# Mutating a minibinder against Pseudomonas thymidine kinase

The target is thymidine kinase from Pseudomonas.

Target sequence: MQVQVISGEMATGKTTRLRAIQAELERQGLPAEIHVGANCTTPYFVNLVRDQAMTGAKYFLADDCTQFQIKAVMELKAQGLRSGIPSDFVMHLVRQA

Starting binder sequence: NRELEELLEEFPRFVRAFLRRLREIAARPRGGEPPSADERRQLRDEIAYGRQLAREIIAALAA

The predicted pose of the binder on its target:
Amino acid sequence: MQVQVISGEMATGKTTRLRAIQAELERQGLPAEIHVGANCTTPYFVNLVRDQAMTGAKYFLADDCTQFQIKAVMELKAQGLRSGIPSDFVMHLVRQA
Amino acid sequence: NRELEELLEEFPRFVRAFLRRLREIAARPRGGEPPSADERRQLRDEIAYGRQLAREIIAALAA
Repeated sequence: MQVQVISGEMATGKTTRLRAIQAELERQGLPAEIHVGANCTTPYFVNLVRDQAMTGAKYFLADDCTQFQIKAVMELKAQGLRSGIPSDFVMHLVRQA
Repeated sequence: NRELEELLEEFPRFVRAFLRRLREIAARPRGGEPPSADERRQLRDEIAYGRQLAREIIAALAA
């Protein structure tokens, strides 16, 4: 599992980059839902990640992620293959301001 | 105390997000889908997480 935390130098740049990734996935006919971290508890957020990886999806997109959610995802990444998540699965996360 | 401040930000956000999920489940049509066994287990895990946050806050206040 690879984790890309989208860091923005400008207030609007982070969401714009996430939307660009979404648009590219949609052009490929791939699932492109952007999850809202602020609407999830941290355990529920991790469960969404596992569920999406189990469907065979290669990407997970989320906006408004809390520092606790990002920490939980990094712990999941640190488990490596023990997580059950493929090594080529990519998360694109925007941190809440 | 930065750790306490982080926990005090996380706890209310957790409560809001958890209550949002409970309201969504309660709003399902009566003949619709009741919570599955996996959903009930996930709700229990979320409750345990919330209880742990509260314990950490209390410990940080006592330090």

All structures and binding effects described here are computed, and none has been measured.

## Design 1: A17L

Binder A17, in helix 1, rests against target C40 and T41. On mutation to leucine, predicted binding improves greatly, and A17L becomes the running best.

L17 keeps those contacts and also reaches target N39, which binder R20 leaves. Binder Q42 now hydrogen-bonds to target N47. The larger nonpolar side chain probably covers this patch more fully than alanine can.

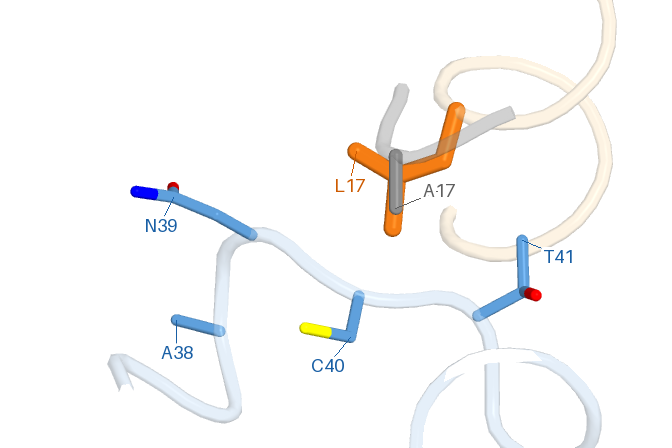
A17L beside target A38, N39, C40 and T41, with the old side chain gray, the new one orange and target residues blue. Throughout, dashed lines are the polar contacts of just the one model drawn; the text follows the consensus of the predictions, so the two can differ.

## Design 2: E46P and Y49P

In helix 2, binder E46 hydrogen-bonds to target T41 and touches P43, while binder Y49 lies against target T42 and P43. In the double proline mutant, predicted binding is sharply diminished, and both mutations are dropped.

No reliable bound arrangement emerges. Proline lacks the backbone NH used in helical hydrogen bonds, so prolines a turn apart plausibly distort helix 2.

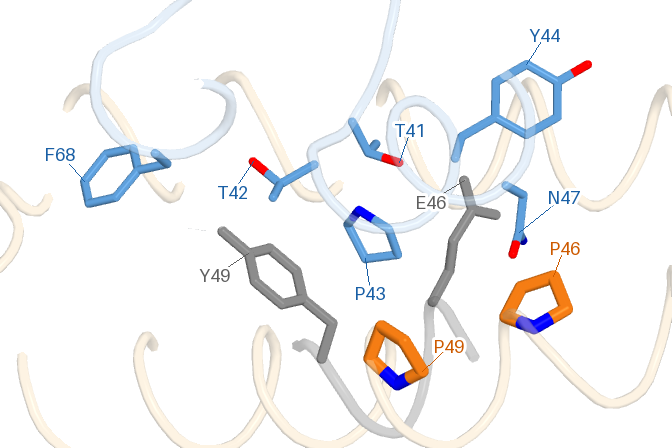
E46P and Y49P with target T41, T42, P43 and Y44.

## Design 3: F14R and Y49A

Arginine replaces binder F14, which touches target T41 from helix 1, and alanine replaces binder Y49, which covers target T42 and P43. The computed outcome is a steep decline in binding, and the running best stands.

The binder cannot be placed with confidence. Burying a charge at position 14 may be costly, but that effect is not separated from losing the tyrosine ring.

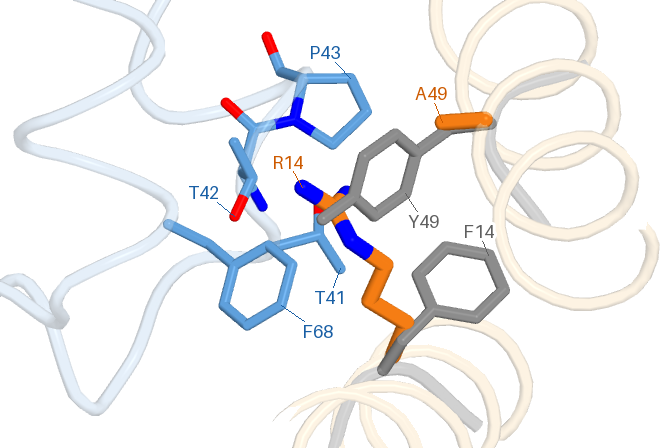
F14R and Y49A laid onto the earlier design's pose, near target T41, T42, P43 and F68.

## Design 4: E10M

Binder E10, in helix 1, hydrogen-bonds to target T42 and leans on F68. Against the target, E10M makes for a much worse predicted binder and is discarded.

M10 still meets target F68, but target T42 loses its hydrogen bonds to both this position and binder Y49. A salt bridge appears between binder R41 and target D51. Methionine seems to supply glutamate's reach without its polar pairing.

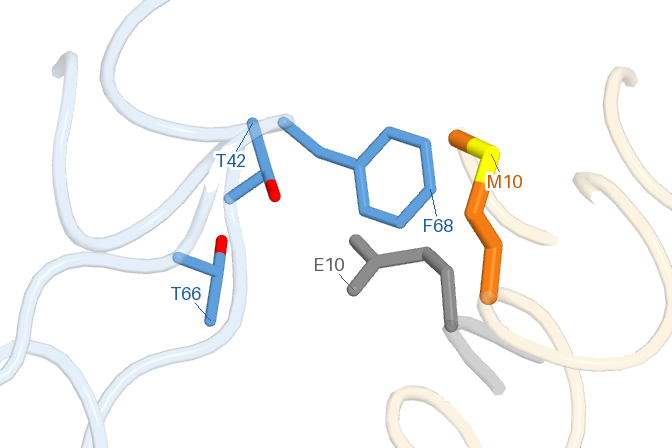
E10M with target T42, T66 and F68.

## Design 5: R2F and G50L

Neither binder R2, in a loop, nor G50, in helix 2, has a lasting contact with the target. The R2F and G50L variant shows better predicted binding and becomes the running best.

F2 settles against target Q67, F68 and K71, while L50 stays off the interface. The ring may add useful nonpolar contact, and leucine may steady the helix better than glycine. Either could account for the gain.

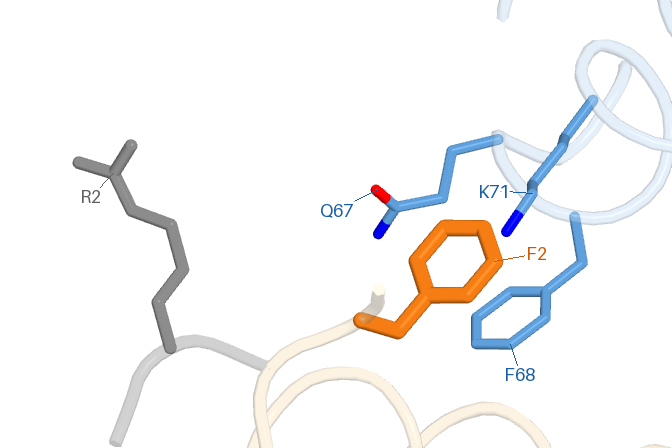
R2F near target Q67, F68 and K71, with the old binder laid onto the new pose.

## Design 6: L17S

Binder L17 covers target N39, C40 and T41. With L17S in place, modelled binding is far weaker than for the running best, so leucine stays.

The variant has no dependable position on the target. Small, polar serine probably leaves the patch uncovered, and it is also a poorer helix former.

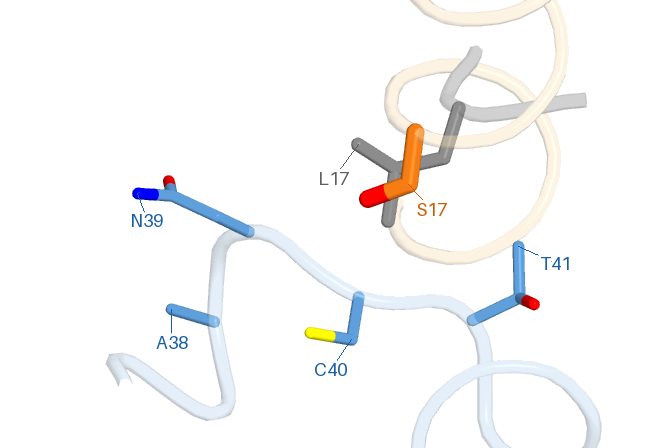
L17S with target A38, N39, C40 and T41.

## Design 7: D45Y

Binder D45, in helix 2, hydrogen-bonds to target N47. When tyrosine takes its place, predicted binding suffers, and aspartate is retained.

Y45 only grazes target P43 and N47, and the hydrogen bond is gone. A short carboxylate appears to suit the asparagine amide better than a bulky ring does.

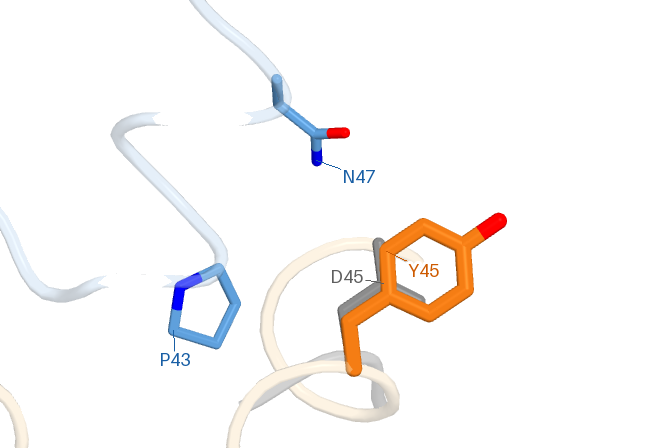
D45Y beside target P43 and N47.

## Design 8: F14N and Q42D

Binder F14 touches target T41. Binder Q42, in helix 2, lies against target Y44 and hydrogen-bonds to N47. In this mutant, computed binding is enhanced, and both mutations join the running best.

N14 keeps the contact with target T41 and adds a hydrogen bond to the T42 backbone, while binder D42 preserves the glutamine's contacts. Target T42 also gains a hydrogen bond from binder R13 and loses the one from Y49. Binder R41 meets target N47, and binder D38 comes near the like-charged target D51. Better polar pairing around target T42 may explain the gain, though neither mutation is tested alone.

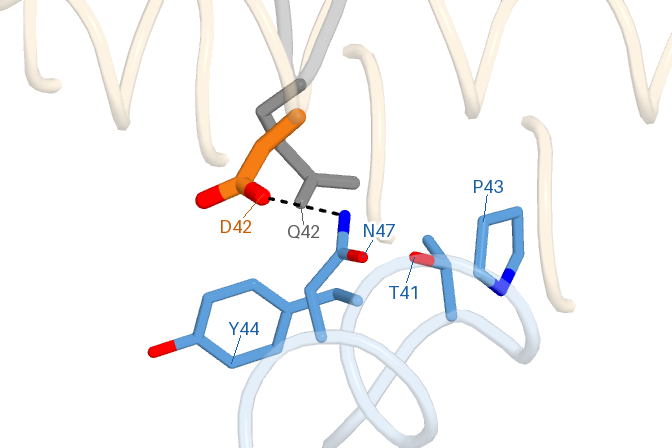
Q42D with target T41, P43, Y44 and N47.

## Design 9: R13Q and L17P

Binder R13, in helix 1, hydrogen-bonds to target T42 and the backbone of A38 and C40, and touches T66. Binder L17 covers target N39, C40 and T41. Changing them to glutamine and proline brings a decline in predicted binding, and neither is kept.

Q13 trades the arginine's hydrogen bonds for one to target Q96, and touches T66 and F68. P17 retains the leucine's partners, while binder F2 leaves the target. Lost backbone bonds and proline strain in helix 1 are both plausible causes.

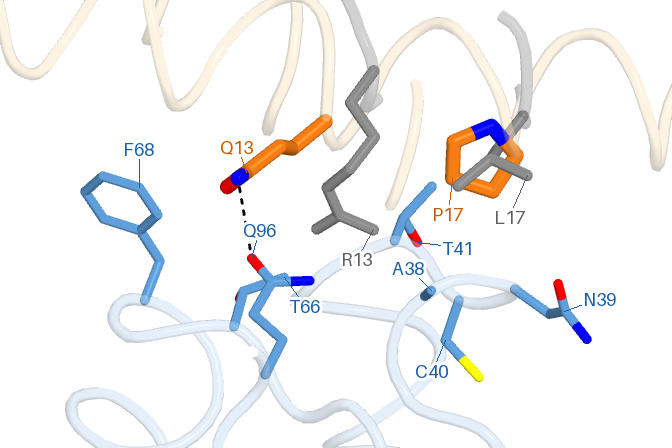
R13Q and L17P with target A38, N39, C40, T41, T66, F68 and Q96.

## Design 10: E46D

Binder E46 hydrogen-bonds to target T41 and sits against T41 and P43. E46D makes for an essentially unchanged binder in the prediction, and the running best keeps glutamate.

D46 gives up target P43 but holds the bond to T41, suggesting that the extra methylene adds little.

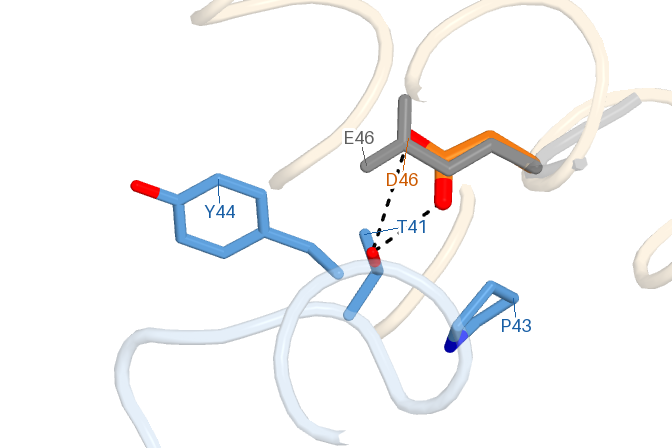
E46D near target T41, P43 and Y44.

## Design 11: Y49F

Binder Y49 rests on target T42 and P43. The Y49F variant shows about the same predicted binding and is not adopted.

F49 has the same partners, and binder E6 regains contact with target Q67. The hydroxyl makes no hydrogen bond to the target in the running best, which probably explains why it is dispensable.

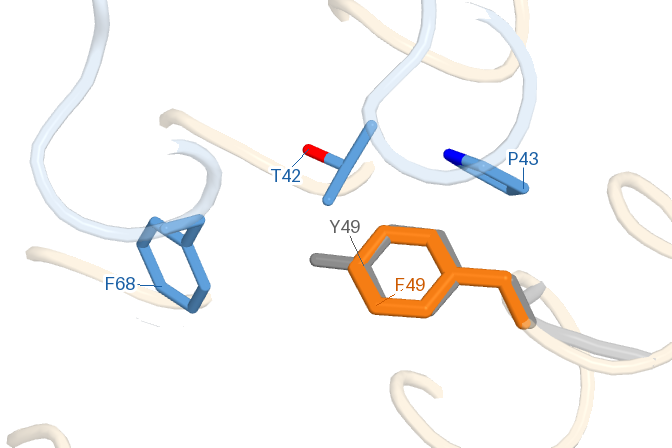
Y49F with target T42, P43 and F68.

## Design 12: E10Y

Binder E10 pairs with target T42 and lies alongside F68. With E10Y in place, binding is predicted to be much weaker than for the running best, and the mutation is set aside.

Y10 touches target T66 and F68 without bonding to T42. Binder R13 also loses its hydrogen bonds to target C40 and T42. The ring likely disrupts this polar cluster.

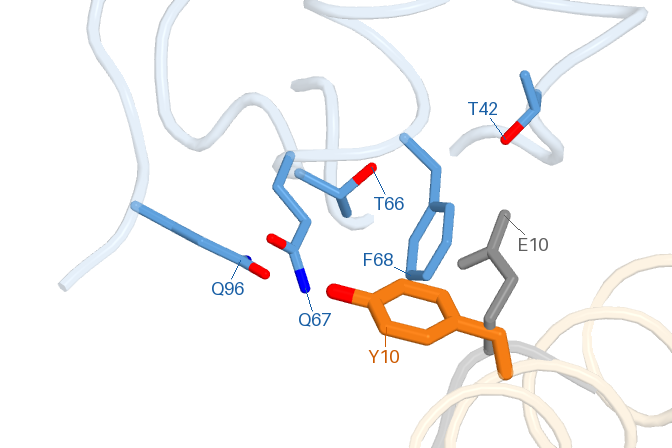
E10Y among target T42, T66, Q67, F68 and Q96.

## Design 13: N14Y and R21F

Binder N14 touches target T41 and hydrogen-bonds to the T42 backbone. Farther along helix 1, binder R21 lies against target Y44. On making both aromatic, modelled binding suffers badly, and the running best stands.

Y14 keeps target T41 but loses the backbone bond, and F21 finds no stable partner. Binder E10 and R13 stop bonding to target T42, although binder Y49 resumes doing so. The disturbed polar cluster, the lost contact with target Y44, or both may be responsible.

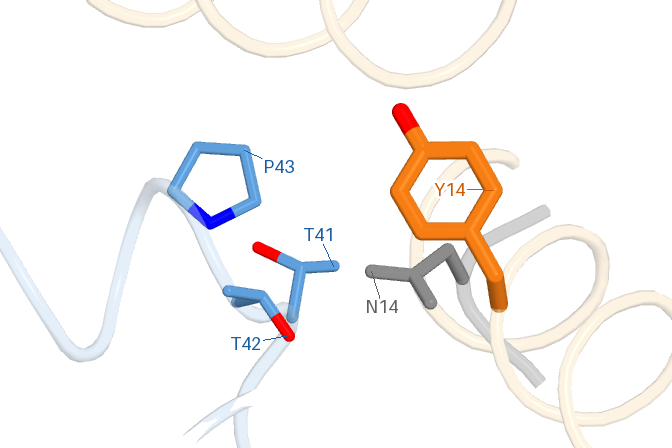
N14Y beside target T41, T42 and P43.

## Design 14: E6L and E10D

Binder E6 and E10 both touch target F68 from helix 1, and E10 also hydrogen-bonds to target T42. In the mutant carrying E6L and E10D, predicted binding is diminished, so both glutamates stay.

L6 meets target Q67 and F68, while binder F2 disengages. D10 keeps target F68 but not the bond to T42. Aspartate may be too short to reach, though the leucine could contribute to the loss.

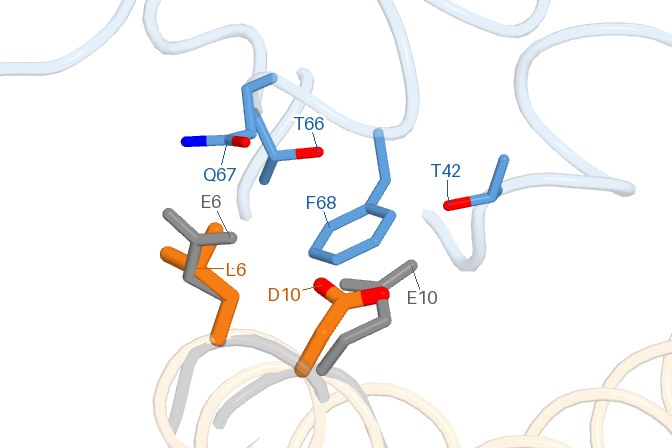
E6L and E10D with target T42, T66, Q67 and F68.

## Design 15: E6D and Y49G

Binder E6, next to target F68, is shortened to aspartate, and binder Y49, over target T42 and P43, becomes glycine. The computed outcome is no clear change in binding, and neither mutation is carried forward.

D6 keeps target F68 and hydrogen-bonds to Q67, while G49 only brushes target P43. Binder R13 loses its bond to target T42, and binder E46 leaves target P43. Either the tyrosine ring matters little or the new bond offsets its removal.

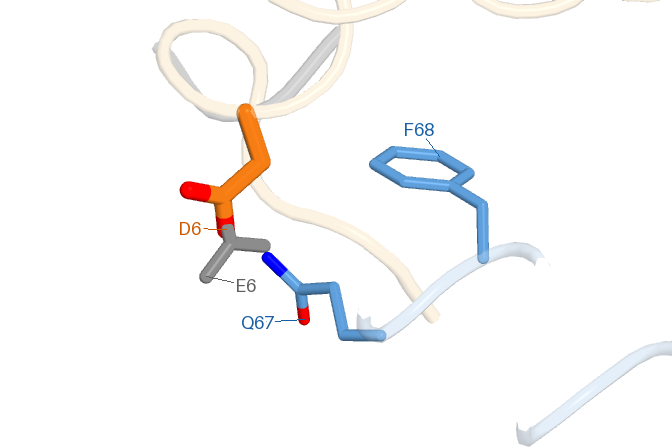
E6D beside target Q67 and F68.

## Design 16: E10G

Glycine removes the binder E10 side chain, which engages target T42 and F68. Against the target, E10G makes for a far worse binder in the model and is rejected.

G10 scarcely reaches target F68, and neither it nor binder R13 bonds to target T42. Binder D42 also loses target Y44. The missing carboxylate is the likely cause, perhaps compounded by a more flexible helix.

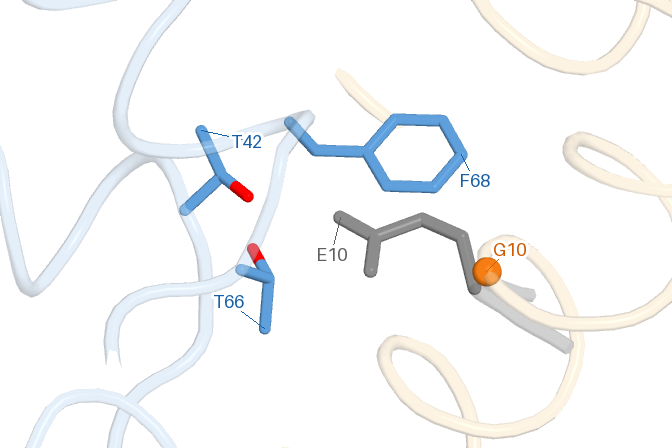
E10G with target T42, T66 and F68.

## Design 17: E6G

Binder E6 leans on target F68. The E6G variant shows roughly unchanged predicted binding, and the running best remains.

G6 just skims target Q67 and F68, and binder F2 loses its target contacts. This suggests that neither the E6 side chain nor the F2 contacts are essential.

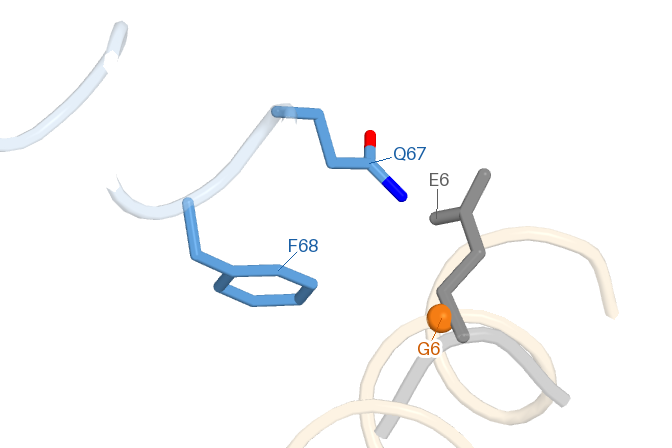
E6G near target Q67 and F68.

## Design 18: E10P

Proline replaces binder E10, the partner of target T42 and F68. With E10P in place, binding is expected to be weaker than for the running best, and glutamate is kept.

P10 touches target F68 but cannot bond to T42. Binder E6 loses target F68, and binder F2 loses target Q67 and K71. The absent hydrogen bond again fits the decline, but the contacts do not explain why proline costs less than methionine, tyrosine or glycine.

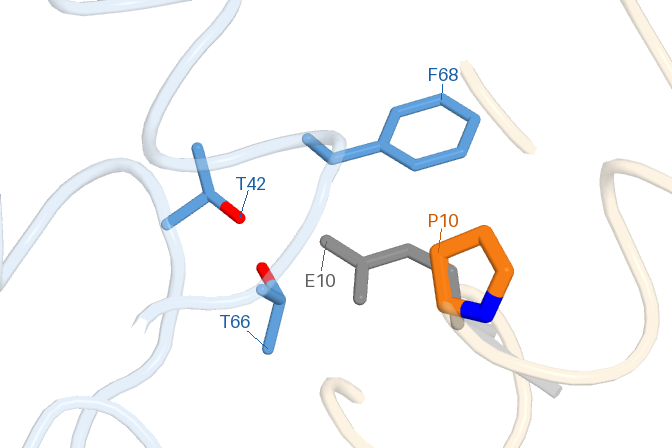
E10P with target T42, T66 and F68.

## The final design

Design 8 is the overall best. It carries R2F, F14N, A17L, Q42D and G50L, has a confidently modelled interface, and is predicted to bind far better than the starting binder.

Final binder sequence: NFELEELLEEFPRNVRLFLRRLREIAARPRGGEPPSADERRDLRDEIAYLRQLAREIIAALAA

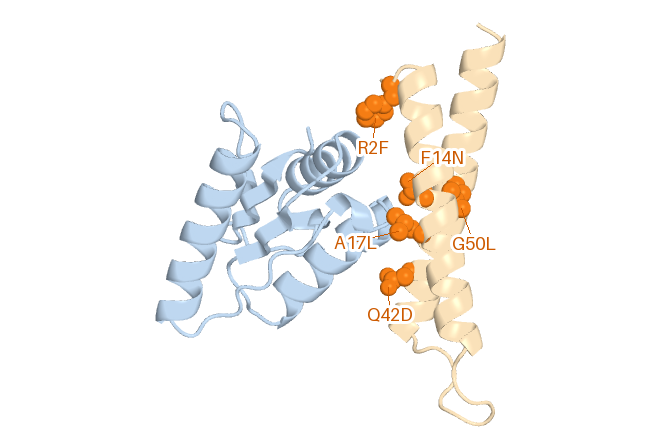
The final complex, with the target pale blue, the binder pale orange and side chains that differ from the start as orange spheres.

## What this target wants from a binder

The predictions favor a helix 1 that combines nonpolar cover with hydrogen bonds along target A38 to T42. The clearest preferences are leucine at binder position 17, over target N39, C40 and T41, and glutamate at position 10, reaching target T42. Binder R13 and N14 add bonds to the target backbone, though their support comes only from paired mutations.

On helix 2, the predictions favor aspartate over tyrosine at position 45, facing target N47, which binder D42 also engages. Either acidic residue serves at position 46, opposite target T41. Binder F2 and L50 help as a pair, while positions 6 and 49 tolerate smaller side chains.

The predictions argue against replacing binder E10 or putting serine at position 17. Helical prolines, and arginine or tyrosine at position 14, also look best avoided, although each is tested only alongside another mutation.